The target is a methylated-DNA--protein-cysteine methyltransferase from Acidobacteriota, a type of protein that repairs DNA by moving an alkyl group from a damaged base onto its own cysteine. The site is formed by two stretches of its chain, each a loop running into a helix.

Target sequence: MPGVFHLIESPTGDLGAEFNLEGKLVQLIRFHGARPPLAAGPVPRSLPFLKRQLEAYFSGNLRNFNIPFEAEGTEFQRRVWKELQKIPYGQAISYLELARRLGDEHCIRAAARANGANPISILIPCHRVIGSDGSLVGYGGGLDMKEFLLRLEGVLPKAPPQPRLPLEWE

Starting design, a 76-residue minibinder: MDFDFSIFDEYGIPAEEIRKSVYDYADFKYDQQYKRVDSMGLSKEERNRLHDIIDREYIEFIREFFKQYDERFGPQ

One stretch of the target, E72 to Q77, carries acidic side chains and the aromatic F76. The other, E105 to R113, includes H106, the small C107 and A110, and the basic R109 and R113. The binder faces them with helices 2 and 3.

Nothing here is measured in a lab: the structures and effects are all computed predictions. Each mutant is built on, and compared with, the best design so far, called the working design.

K20→E + Y58→R is predicted to bind far worse. Binder K20, in helix 2, only grazes target R109, while Y58, in helix 3, rests against target A110 and R113. The mutant cannot be placed reliably on the target. Trading an aromatic ring for a positive charge beside an arginine is a plausible cause, but the substitutions are not tested separately.

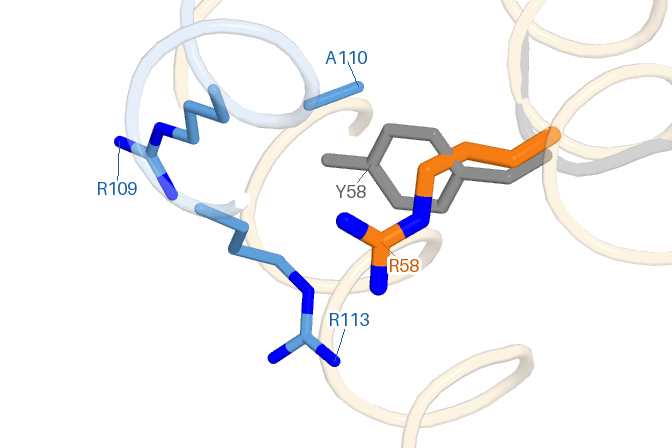
Y58→R with target R109, A110 and R113, showing the old side chain in gray, the new one in orange and the target's residues in blue. Dashes in these pictures mark polar contacts in a single prediction; the text goes by what most predictions agree on, which may be fewer bonds.

R56→K is predicted to be neutral and is not kept. In helix 3, the arginine forms a salt bridge with target E75, whereas the lysine finds no lasting partner. This suggests that the bridge contributes little, as is common for charge pairs exposed to water.

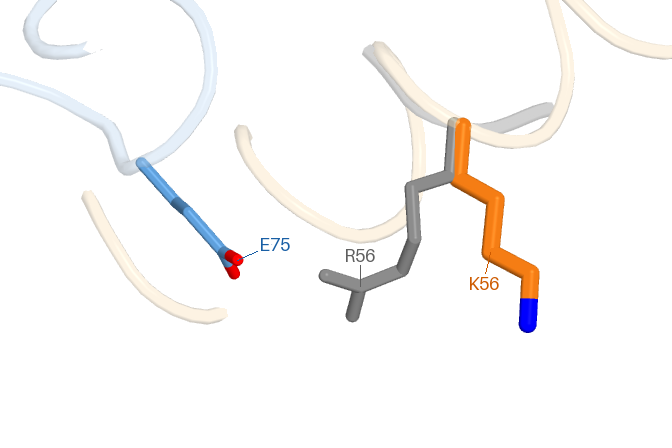
R56→K with target E75.

With R19→I + D27→K, the modelled interaction gets much weaker. Both positions lie in helix 2, where R19 just brushes target H106 and D27 forms salt bridges with target R109 and R113. No dependable binding arrangement emerges for the mutant. A lysine facing those arginines would probably turn attraction into repulsion, although R19→I may share the blame.

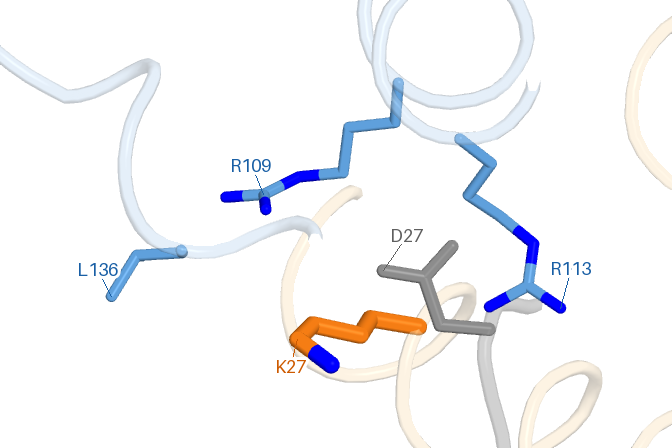
D27→K with target R109, R113 and L136.

R56→K + I59→V is expected to reduce affinity sharply. Binder I59, in helix 3, sits against target F76, C107 and A110, and the mutant has no convincing bound position. Since R56→K alone gives up the bridge to target E75 at no apparent cost, suspicion falls on the valine, which is one carbon smaller and may underfill this hydrophobic patch.

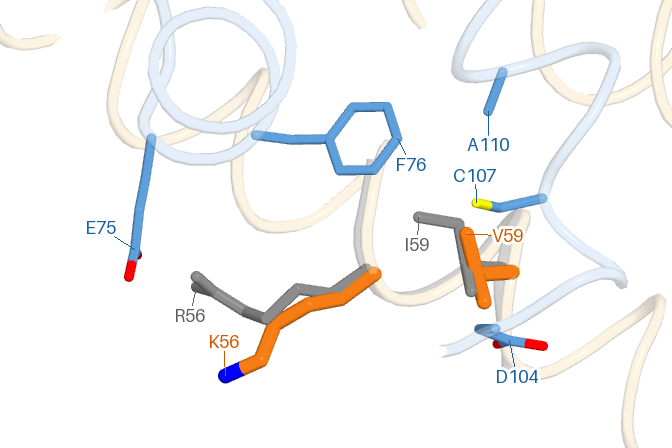
R56→K + I59→V with target E75, F76, C107 and A110.

S39→A leaves predicted affinity about the same and is not adopted. Neither serine nor alanine makes steady contact with the target from this spot in helix 2, which probably explains the indifference.

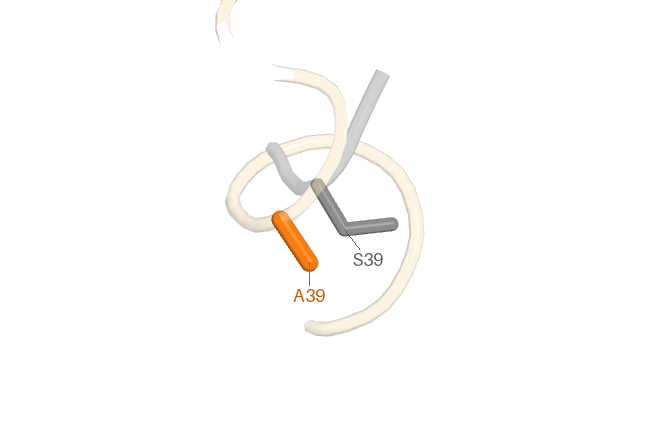
S39→A, with no target residue near enough to draw.

Y23→Q is predicted to be strongly deleterious. From helix 2, the tyrosine hydrogen-bonds to the backbone of target H106 and lies against target I108 and R109. With glutamine, the binder's placement becomes uncertain. Glutamine can also form hydrogen bonds, so the reach and broad surface of the ring are likely what is missing.

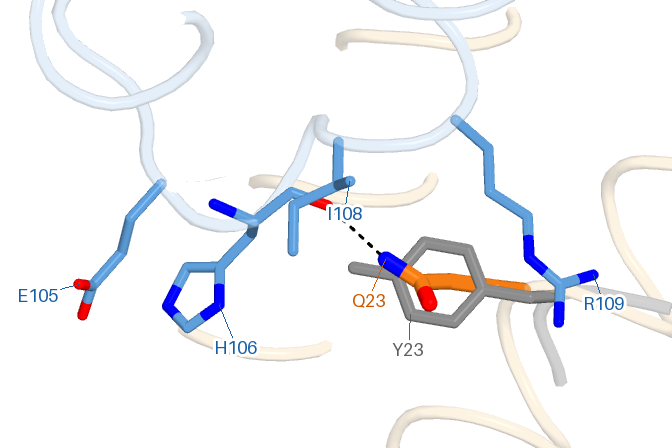
Y23→Q with target H106, I108 and R109.

N48→D is predicted to bind much worse. The asparagine, in helix 3, touches target G73, and the mutant yields no trustworthy complex. Aspartate has almost the same shape, which points to charge: an acid may be unwelcome beside a target stretch bearing E72 and E75.

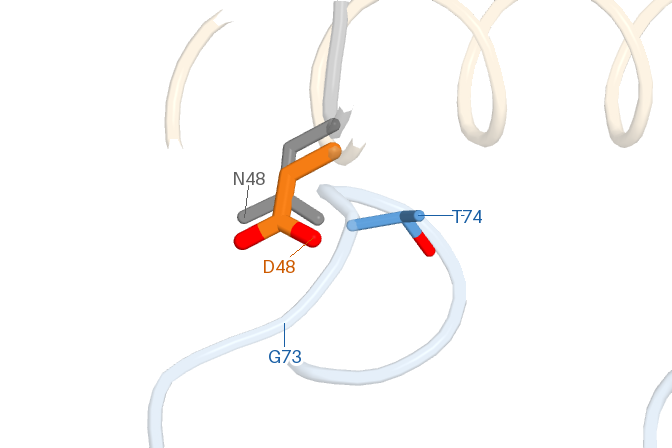
N48→D, laid onto the working design's pose, with target G73 and T74.

With D52→E, the modelled interaction gets weaker. Either acid at this helix 3 position leans on target T74 and hydrogen-bonds to the backbone of target E75, so the contacts do not explain the loss. The longer, more flexible side chain may simply be harder to hold in place.

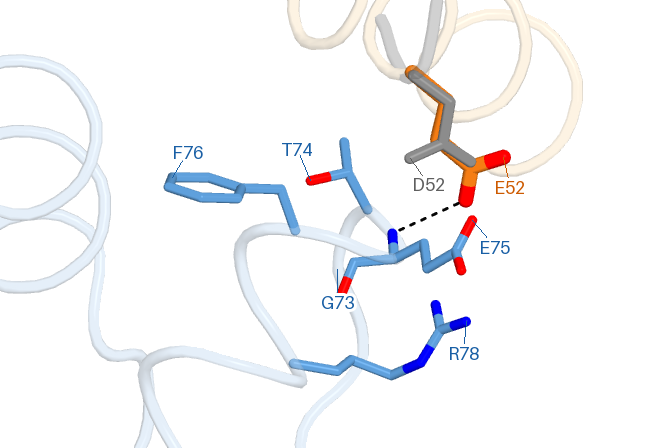
D52→E with target G73, T74, E75 and F76.

Y23→L + F66→M is expected to reduce affinity greatly. Both aromatic residues engage target H106, Y23 through its hydrogen bond and F66 by packing from helix 3. Without them, no clear binding mode is found. The result fits a need for tyrosine at position 23, though the effect of the methionine cannot be separated out.

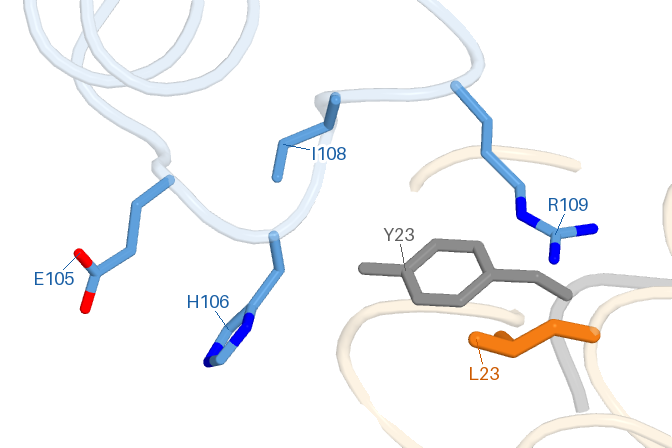
Y23→L with target H106, I108 and R109.

I59→L is predicted to be beneficial, and this mutant becomes the working design. Leucine stays against target F76 and C107 but no longer meets target A110, so added contacts do not account for the gain. It has the same volume as isoleucine but branches farther from the backbone, which may fit the patch better and generally suits a helix.

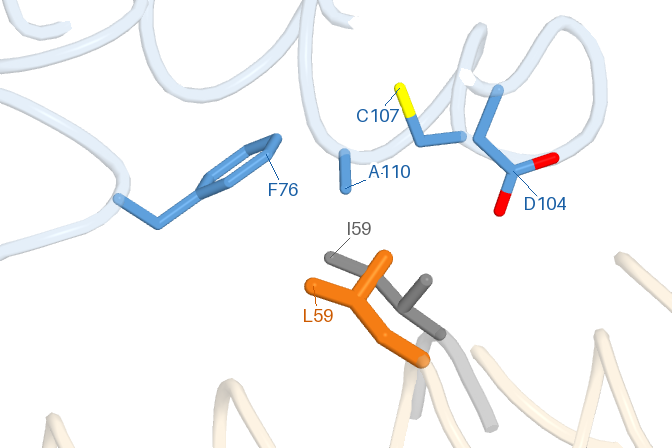
I59→L with target F76, C107 and A110.

L59→A is predicted to bind far worse, so leucine stays. The mutant cannot be positioned with confidence, and a lone methyl group presumably falls short of target F76 and C107. Together with the valine-containing mutant, this suggests that the position needs hydrophobic bulk. Favoring a helix, as alanine does, seems insufficient.

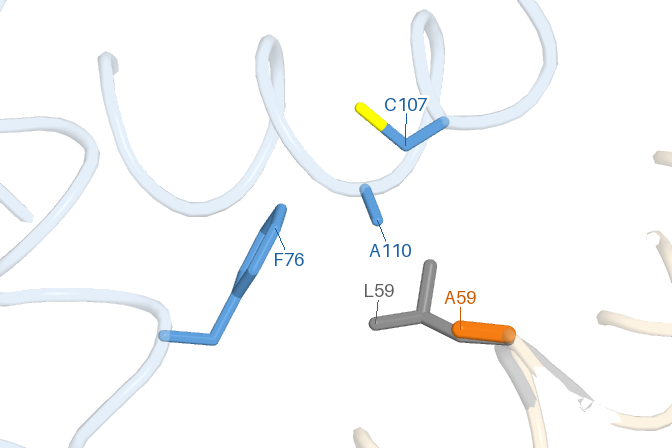
L59→A, laid onto the working design's pose, with target F76, C107 and A110.

R36→A + N48→I is expected to enhance affinity, and both substitutions join the working design. Position 36, in helix 2, has no steady target contact before or after. At position 48, asparagine meets only target G73, whereas isoleucine spreads across target E72, G73 and T74. This broader, uncharged contact with the loop is a plausible explanation, but neither substitution is tested alone.

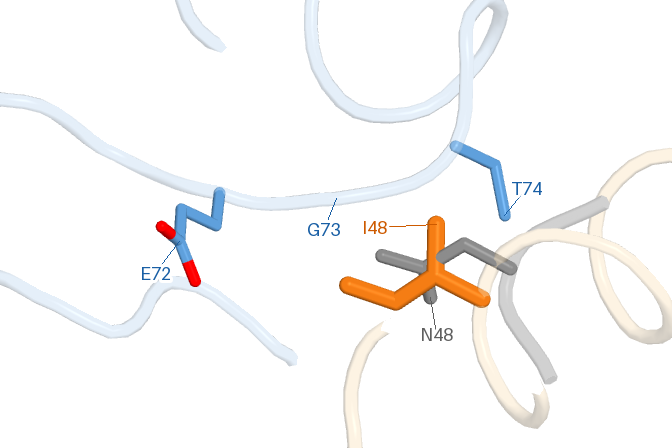
N48→I with target E72, G73 and T74.

With I62→S, the modelled interaction gets much weaker. The isoleucine, in helix 3, presses against target H106, while serine hydrogen-bonds to that residue's backbone instead. The interface also shifts elsewhere. Binder Y23 loses its own bond to that backbone, and binder Y58 parts from target R113, which now forms a salt bridge with binder D31 and touches binder Y34. The new contacts apparently fail to repay the lost ones, a reminder to inspect the whole interface after a local change.

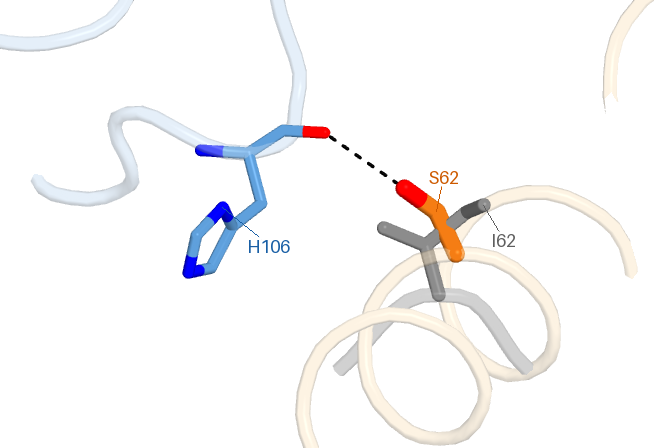
I62→S with target H106.

P14→N is predicted to be neutral, and proline is retained. The position lies in a binder loop where neither residue engages the target steadily, so the interface probably has little to gain or lose.

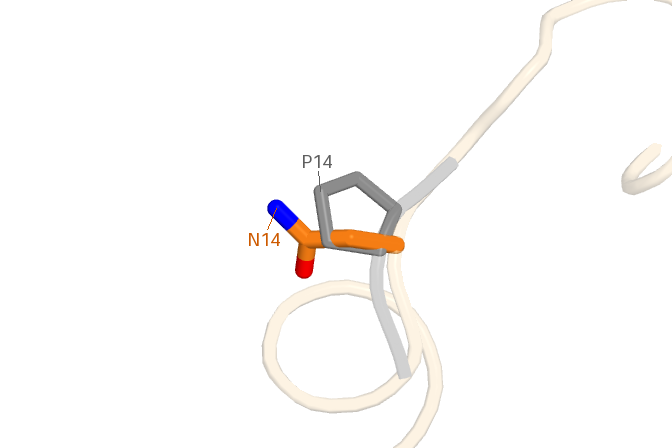
P14→N, with no target residue near enough to draw.

K20→D + I48→D is predicted to be strongly deleterious. It removes the lysine's glancing contact with target R109 and the isoleucine's packing along target E72 to T74, leaving no reliable bound structure. The effects are entangled here, but the earlier N48→D mutant supports the inference that this loop disfavors an acid at binder position 48.

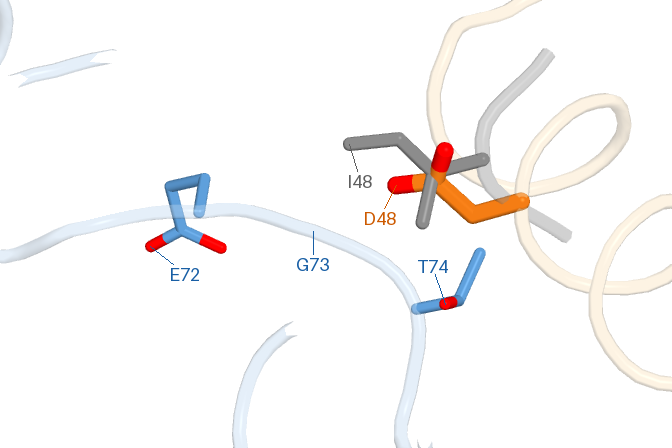
I48→D with target E72, G73 and T74.

H51→N leaves the modelled interaction essentially unchanged and is not carried forward. Both side chains only skim target T74 from helix 3. Binder I48 loses its contact with that threonine in the mutant, which suggests that this particular contact is dispensable.

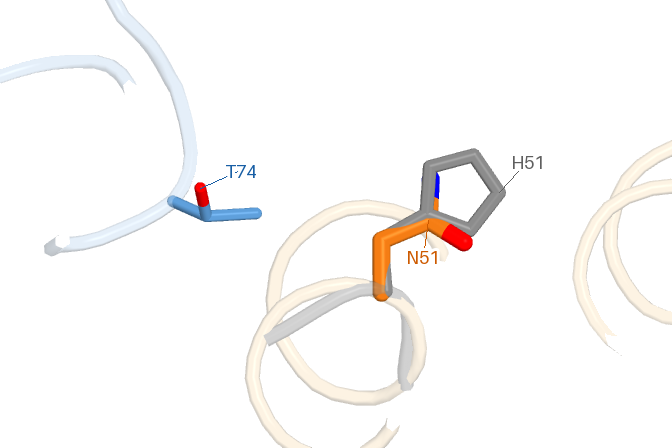
H51→N with target T74.

R56→D is predicted to be neutral, so arginine remains. In the current working design, R56 no longer holds its salt bridge to target E75, and aspartate makes no steady contact either. Tolerance of both lysine and a reversed charge implies that the position matters little to the interface.

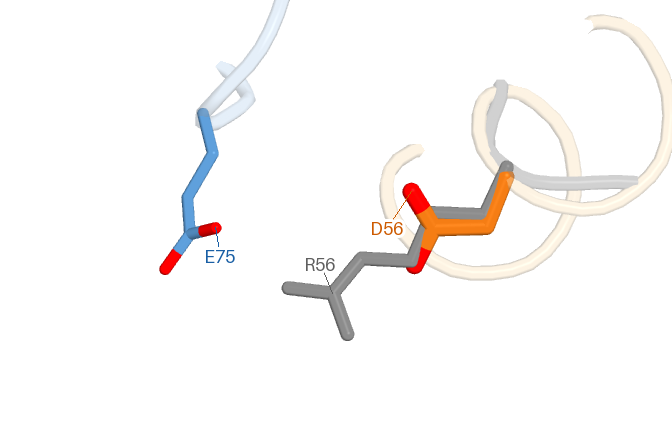
R56→D with target E75.

The best design overall carries R36→A + N48→I + I59→L. It is predicted to bind far better than the starting design, and its interface is modelled with confidence.

Final sequence: MDFDFSIFDEYGIPAEEIRKSVYDYADFKYDQQYKAVDSMGLSKEERIRLHDIIDREYLEFIREFFKQYDERFGPQ

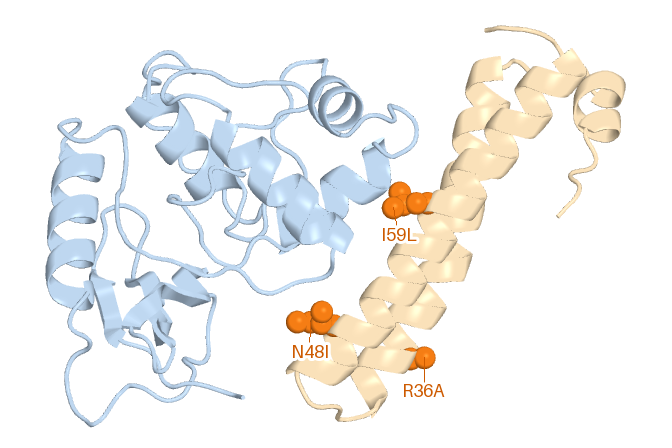
The whole final complex, with the target in pale blue, the binder in pale orange and the side chains that differ from the start as orange spheres.

For this target, the predictions favor a binder that combines close packing with acids facing the arginines. Helix 3 does best with leucine at position 59 against target F76 and C107, and with isoleucine at 62 against target H106. Isoleucine at 48, tested only alongside alanine at 36, covers the target loop from E72 to T74. The aromatic binder residues Y58 and F66 rest on target A110 and R113 and on target H106, respectively. Among the polar binder residues, D52 and D55 hydrogen-bond to the target's E75 backbone and T74, and K44 pairs with target E72 in the final design. On helix 2, the favored arrangement has tyrosine at 23 reaching the backbone of target H106, with D24 facing target R109 and D27 facing target R109 and R113.

The predictions argue against an acid at binder position 48, a longer acid at 52, small side chains at 59 or 62, and replacing the tyrosine at 23. Positive charge at 27 or 58 also looks unfavorable, though that evidence comes from paired substitutions. Binder positions 14, 39, 51 and 56 accept the substitutions tried with little change in predicted affinity.